Fitting an antibody to a fungal DRBM domain

A phenylalanine on one strand of the target sits among side chains from both antibody chains, with acidic residues close by. The target is a DRBM domain-containing protein from Suillineae, possibly just one domain of it, and the binder is an antibody Fv. All structures and binding effects here are predictions from modelled interfaces, not measurements.

Target: MPPSEHYRMGLNNLLQRRYGAGAANHLRWESFRTGTDHFPTWTFIAYVDGFEYGRGCGRDQGTAKEVAAEGTLSQLRRQWGHLF

Starting design: VH: DVQLQESGPSLVKPSQTLSLTCSVTGDSITIHSWSWIRKFPGNRLEYMGYVMPSGKTTYNPSLKSRISITRDTSKNQYYLDLNSVTTEDTATYYCANRDLRYWGQGTLVTVSA VL: DIVLTQSPATLSVTPGNSVSLSCRASQSIDTLLHWYQQKSHESPRLLIKAASTLMSGIPSRFSGSGSGTDFTLSINSVETEDFGMYFCQQAYSYHYTFGGGTKLEIK

Structure prediction before any mutation:
Amino acid sequence: MPPSEHYRMGLNNLLQRRYGAGAANHLRWESFRTGTDHFPTWTFIAYVDGFEYGRGCGRDQGTAKEVAAEGTLSQLRRQWGHLF
Amino acid sequence: DVQLQESGPSLVKPSQTLSLTCSVTGDSITIHSWSWIRKFPGNRLEYMGYVMPSGKTTYNPSLKSRISITRDTSKNQYYLDLNSVTTEDTATYYCANRDLRYWGQGTLVTVSA
Amino acid sequence: DIVLTQSPATLSVTPGNSVSLSCRASQSIDTLLHWYQQKSHESPRLLIKAASTLMSGIPSRFSGSGSGTDFTLSINSVETEDFGMYFCQQAYSYHYTFGGGTKLEIK
């Protein structure tokens, strides 16, 4: 069974490679819910160095956060590909 | 492309409420966080606060008792209300996204009797 | 509040020369510092994010460095369009603060 945090783990690993011990300071999350209690939609937004790099939606927080992490990781790999 | 435009009165009397509108085009205000910033005479910039997609707000503690940021999603607009103004509130007011990448052109508001 | 102190307040330079602008934070902010340019009658423009990352579309004569408390914006071979105000801004806390600015003017 794959980890439910596959892209978050990849994102954290990439940030650790880029920033070392201070990596956690470079990533921030915002989240919010829309819809009804019975039909919620969660949205997560990842900020890297103060700027939005990805967002994701899902019926639960974990799914939404993984989608956001996937988009963020993809964008950072494009931007930082020459550094590694 | 996202564009922001401030509007509102250029002159407000002391003790009144300063009310400004930011009109956003090129994106829906319901999916992003939006902020207000002001620049005082003498070039000092102050981050005033922002509103999240949920409608939840975060305000500069120095303004917390006087500031309100609200939205009208049907008009794709968000608003600044600053209560009980004094001449110290004279500044150029900017709307911007939360990340401060996209800014409006700014509007000068003078607080004077 | 995290106080950002910019120096000098005014910097006079002949076009073609290089300059460095200083921003000092009252506490460590890692590399979470951004630089903006504001020309007369314009809104601020983001030049450099996270101390050293040049934004797309900004000329390569701009560069940034520093971490912790001491940060520098450098302009190699200043051009006439570079004159104006420069501000640093910290994104370390949710309560963003700005430096007092440096005016870059023609000598």

Heavy- and light-chain residues carry the prefixes H: and L:, and unprefixed residues are the target's. Numbering runs sequentially along each chain, not by an antibody scheme.

That phenylalanine is Phe51, and H:Asp99, L:His34, L:Leu46 and L:Lys49 surround it. The heavy chain also reaches Glu30, Phe32 and Arg55, while the light chain meets Asn25, Arg28 and Asp49. Each step mutates the best design so far, the baseline, which changes only when a variant outranks it.

The first step, L:Tyr92→Asp in CDR-L3, ranks about level with the start. Aspartate keeps the backbone hydrogen bond to Arg28 and adds a salt bridge to it, but the pose also changes. The charge pair brings no net gain, and the baseline stays.

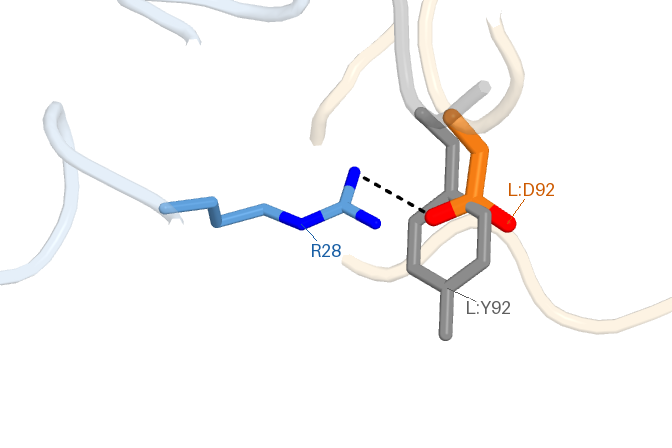
L:Tyr92→Asp near Arg28, with the old binder laid onto the new pose, the old side chain gray, the new one orange and target residues blue. In every panel, a dashed line is a polar contact in that particular model; the text follows the consensus of the predictions, so the two can differ.

H:Pro53→Ala in CDR-H2 ranks lower. Proline rests against Phe32, and with alanine the complex cannot be placed reliably. The ring may help the loop hold its shape in this particular design.

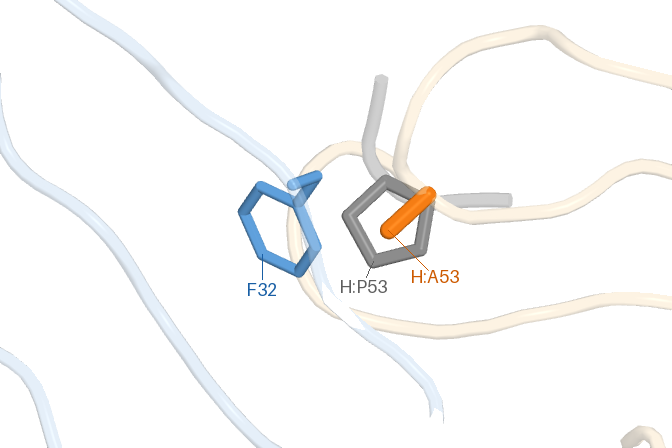
H:Pro53→Ala beside Phe32.

Pairing H:Pro53→Gly with L:Thr31→Ser in CDR-L1 also lowers the rank, and leaves the pose uncertain. Glycine removes the ring that meets Phe32 and may loosen the loop, while the threonine only grazes His26. The proline is the likelier loss, though the two are not separated.

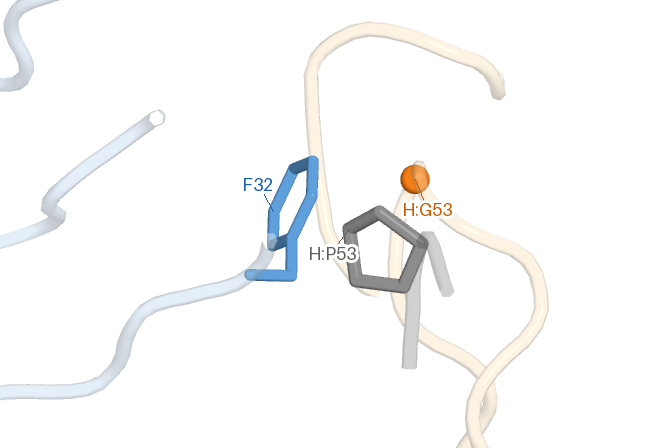
H:Pro53→Gly and the target's Phe32.

H:Asp99→Met in CDR-H3, together with L:Tyr92→Glu, falls below the baseline. The aspartate lies against Phe51 and hydrogen-bonds to the backbone of Glu52, a polar role that methionine fills poorly. No dependable pose emerges, and either mutation could be responsible.

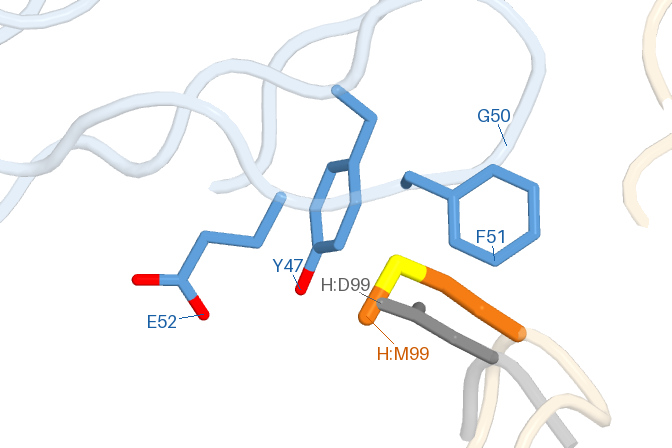
H:Asp99→Met with Tyr47, Gly50, Phe51 and Glu52.

L:Leu32→Met in CDR-L1 ranks higher and becomes the baseline. Leucine touches Asn25 and Asp49. Methionine keeps both and reaches His26, while L:His34 gains packing against Asp49. A flexible, unbranched side chain may settle more easily here, at least with these neighbours.

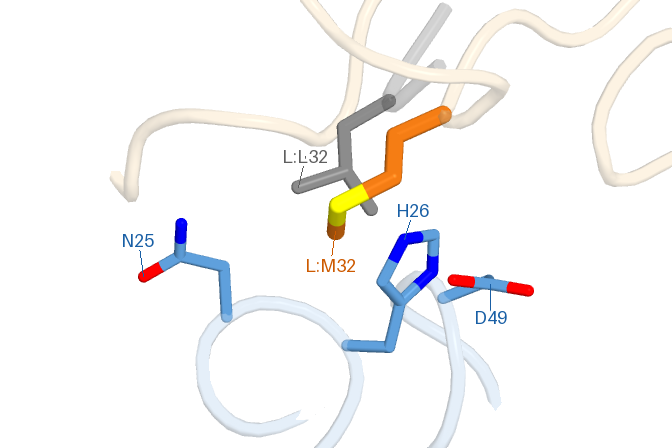
L:Leu32→Met among Asn25, His26 and Asp49.

Next, H:Tyr50→Phe and H:Met52→Glu, both in CDR-H2, raise the rank and are carried forward. In the current baseline the tyrosine only brushes Glu30, as does its replacement. The new glutamate lies against Glu30 as methionine did, bringing two negative charges together. H:Arg98 gains packing on Glu30, and L:His34 loses its packing on Asp49. The arginine might offset the repulsion, but these contacts do not really explain the gain.

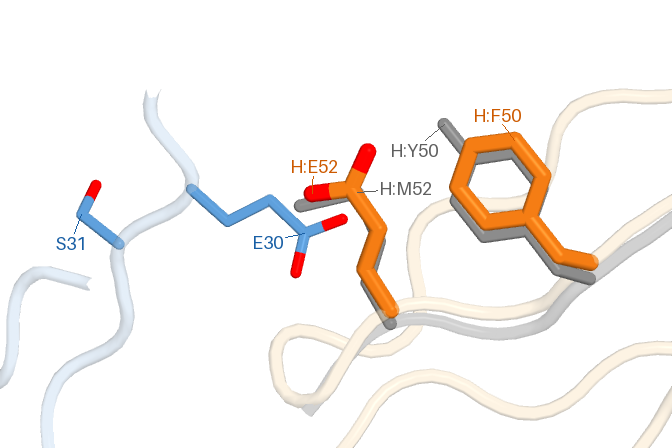
H:Met52→Glu and H:Tyr50→Phe near Glu30 and Ser31.

H:Ile31→Val in CDR-H1, with the reversal L:Met32→Leu, leaves the rank about unchanged, so neither is kept. Valine preserves the contact with Phe32 and the backbone hydrogen bond to Arg55. Leucine now touches His26 and Asp49 just as methionine does, suggesting that methionine's earlier edge depends on context.

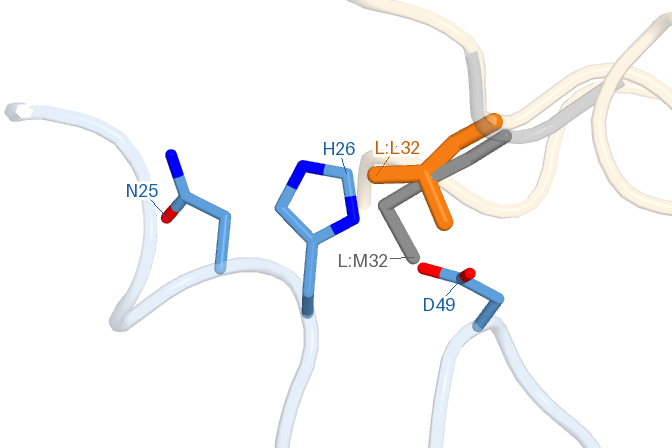
L:Met32→Leu with Asn25, His26 and Asp49.

With H:Ser33→Gly in CDR-H1 and H:Asp99→Phe, the design ranks far lower and has no trustworthy pose. Glycine lacks the hydroxyl that bonds to Glu30, and phenylalanine's ring cannot bond to the Glu52 backbone. Both hydrophobic replacements of H:Asp99 accompany a drop, which hints that its polar group matters, but neither comes alone.

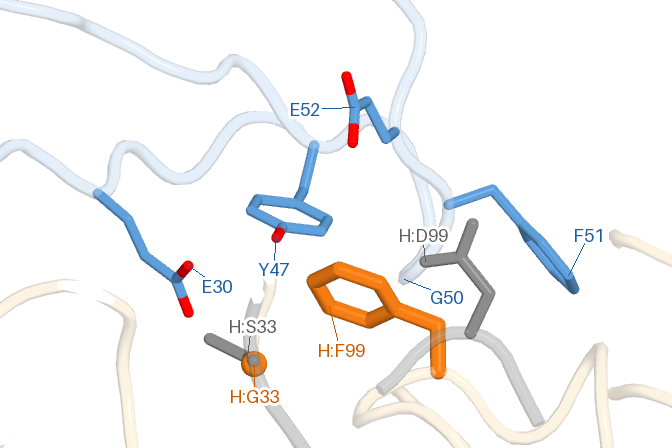
H:Asp99→Phe and H:Ser33→Gly near Glu30, Phe51 and Glu52, with the variant laid onto the earlier design's pose.

L:Tyr92→Trp ranks higher, giving a new baseline. The backbone hydrogen bond to Arg28 survives, and the residue now also packs against Asn25 and bonds to it through its own backbone. L:His34 regains its packing on Asp49. The larger ring probably covers this helical patch better, a benefit that aspartate's charge did not deliver.

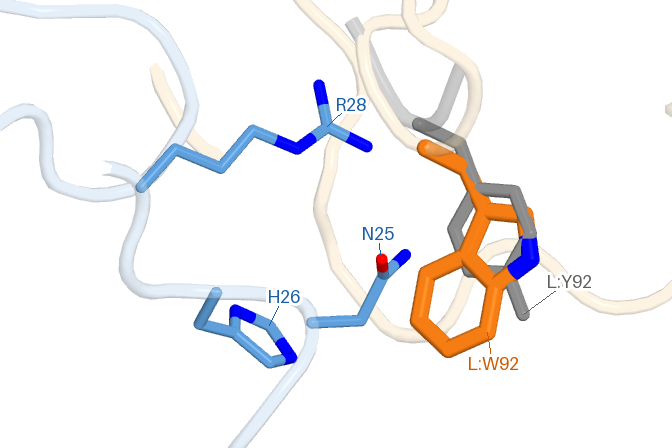
L:Tyr92→Trp next to Asn25, His26 and Arg28.

L:Asp30→Ser in CDR-L1 and L:Ala91→Ser in CDR-L3 together move the design up, and both are kept. L:Ser30 retains the aspartate's hydrogen bond to His26, with less packing. L:Ser91 trades alanine's backbone bond to Arg28 for a bond to the backbone of Asp49, while L:His34 again loses its packing there. Small hydroxyls seem to suit these polar spots, though the credit cannot be divided.

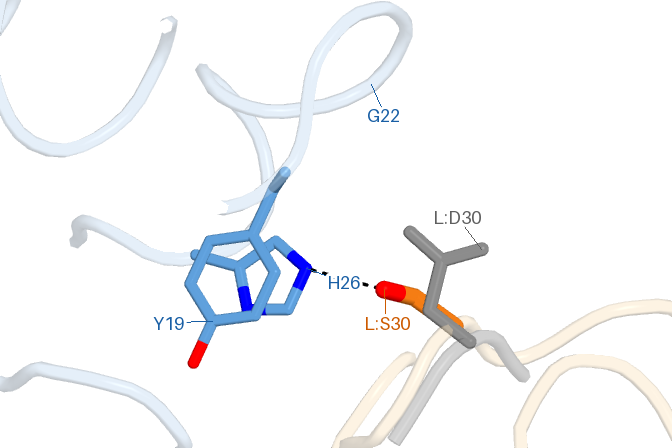
L:Asp30→Ser with Tyr19, Gly22 and His26.

H:Ser54→Tyr in CDR-H2 ranks lower and is dropped. Serine only skims Ser31 and Phe32, whereas tyrosine presses against Phe32 and Arg33 and hydrogen-bonds to the Arg33 backbone. The richer contacts do not account for the decline, though fitting the ring might strain the loop.

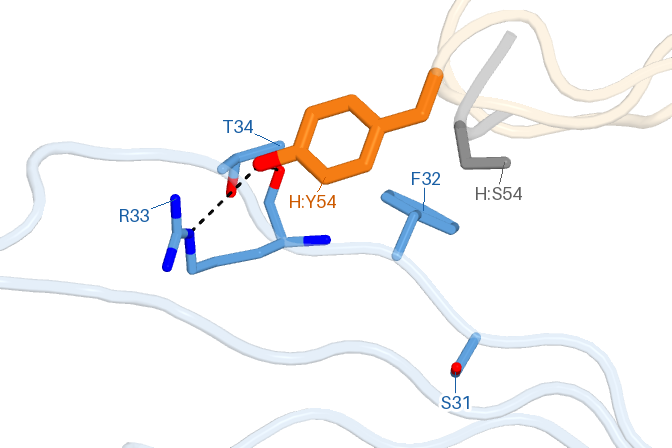
H:Ser54→Tyr along Ser31, Phe32, Arg33 and Thr34.

H:Pro53→Ala returns alongside L:Thr31→Glu, and the pair roughly ties with the baseline, which stands. This time alanine sits against Phe32, so proline is not indispensable. Where threonine hardly meets Tyr19 and His26, glutamate lies against Tyr19 and forms a salt bridge with Arg18. H:Arg98 loses its packing on Glu30. Gains and losses may cancel, or this baseline may simply tolerate alanine better.

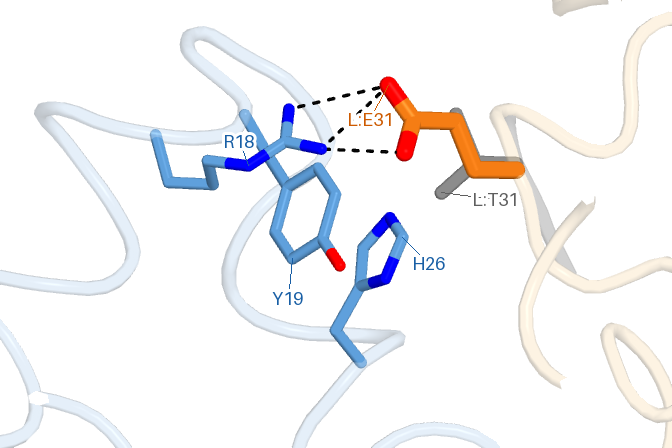
L:Thr31→Glu near Arg18, Tyr19 and His26.

H:Ile31→Leu makes no real difference to the rank and is not adopted. Like isoleucine and valine, leucine touches Phe32 and bonds to Arg55 through its backbone. The exact aliphatic shape appears to matter little.

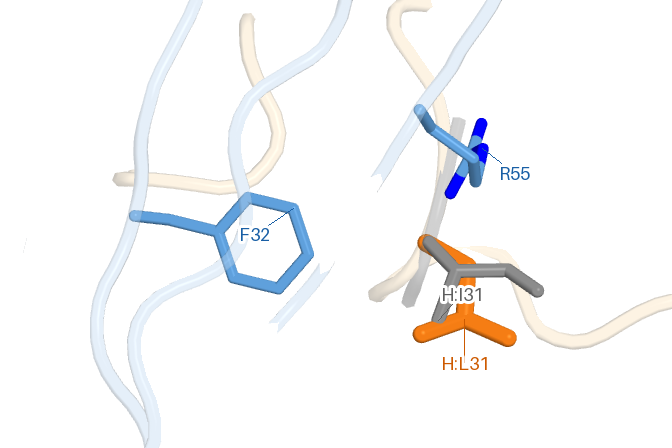
H:Ile31→Leu with Phe32 and Arg55.

L:His34→Trp in CDR-L1 sends the design far lower. Histidine both hydrogen-bonds to the Asp49 backbone and packs against Phe51, and with tryptophan no convincing pose is found. The double ring is probably too large for this central position.

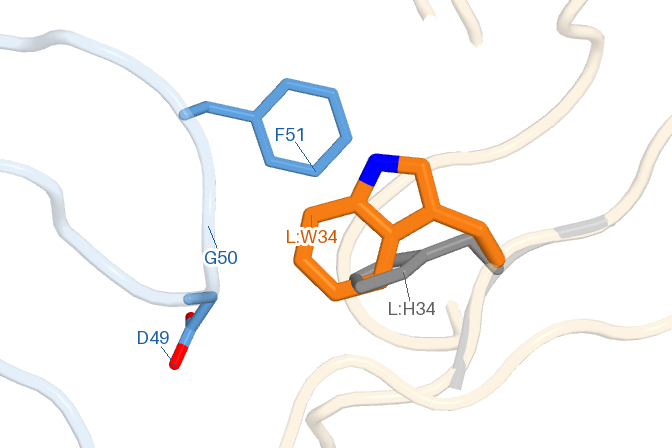
L:His34→Trp near Asp49, Gly50 and Phe51, with the variant laid onto the earlier design's pose.

H:Arg101→Asn in CDR-H3 and L:Thr53→Ile in CDR-L2 rank higher and form the new baseline. Arginine touches Phe51, while asparagine has no consistent partner on the target. Isoleucine, unlike threonine, reaches Gln79 on a helix, and L:Met32 regains Asn25. The added packing may outweigh the lost contact, but neither mutation is tested alone.

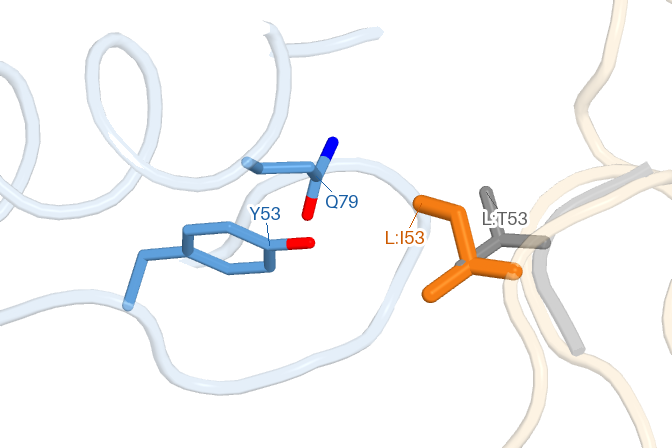
L:Thr53→Ile beside Tyr53 and Gln79.

That design is the best overall, ranking far higher than the start, with a confidently predicted interface. It carries H:Phe50, H:Glu52, H:Asn101, L:Ser30, L:Met32, L:Ile53, L:Ser91 and L:Trp92.

Final design: VH: DVQLQESGPSLVKPSQTLSLTCSVTGDSITIHSWSWIRKFPGNRLEYMGFVEPSGKTTYNPSLKSRISITRDTSKNQYYLDLNSVTTEDTATYYCANRDLNYWGQGTLVTVSA VL: DIVLTQSPATLSVTPGNSVSLSCRASQSISTMLHWYQQKSHESPRLLIKAASILMSGIPSRFSGSGSGTDFTLSINSVETEDFGMYFCQQSWSYHYTFGGGTKLEIK

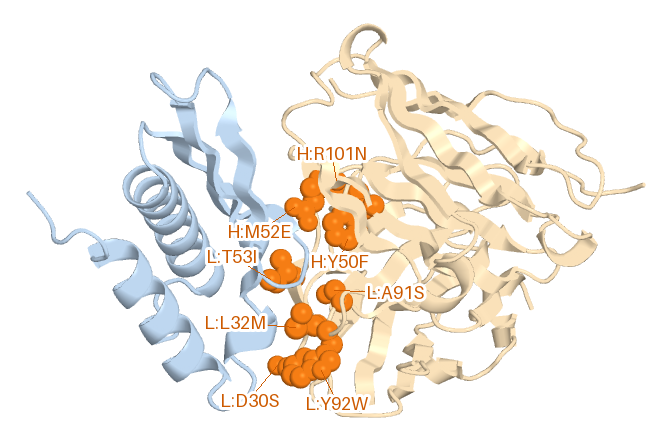
The whole final complex, with the target pale blue, the binder pale orange and side chains that differ from the start as orange spheres.

The predictions favor a binder that surrounds Phe51 while hydrogen-bonding to the backbone on either side. L:His34 and L:Ser91 bond to Asp49, H:Asp99 bonds to Glu52, and the framework residues L:Leu46 and L:Lys49 complete the packing, the lysine also bonding to Tyr53. Glu30 is served by a hydroxyl at H:Ser33 and a positive charge at H:Arg98. Phe32 takes modest nonpolar side chains at H:31 and H:53, with proline the safer choice at the latter, and H:His32 bonds to Arg55.

Around Asn25, His26 and Arg28, the higher-ranked designs use a large aromatic at L:92, methionine at L:32 and a small hydroxyl at L:30, with L:Tyr94 against Arg28. Farther out, L:Ile53 meets Gln79. The predictions argue against bulky rings at L:34 and H:54 and, less certainly, against hydrophobic replacements for H:Asp99 or glycine at H:33 and H:53. They also caution against counting on an extra salt bridge, since neither variant that adds one rises in rank.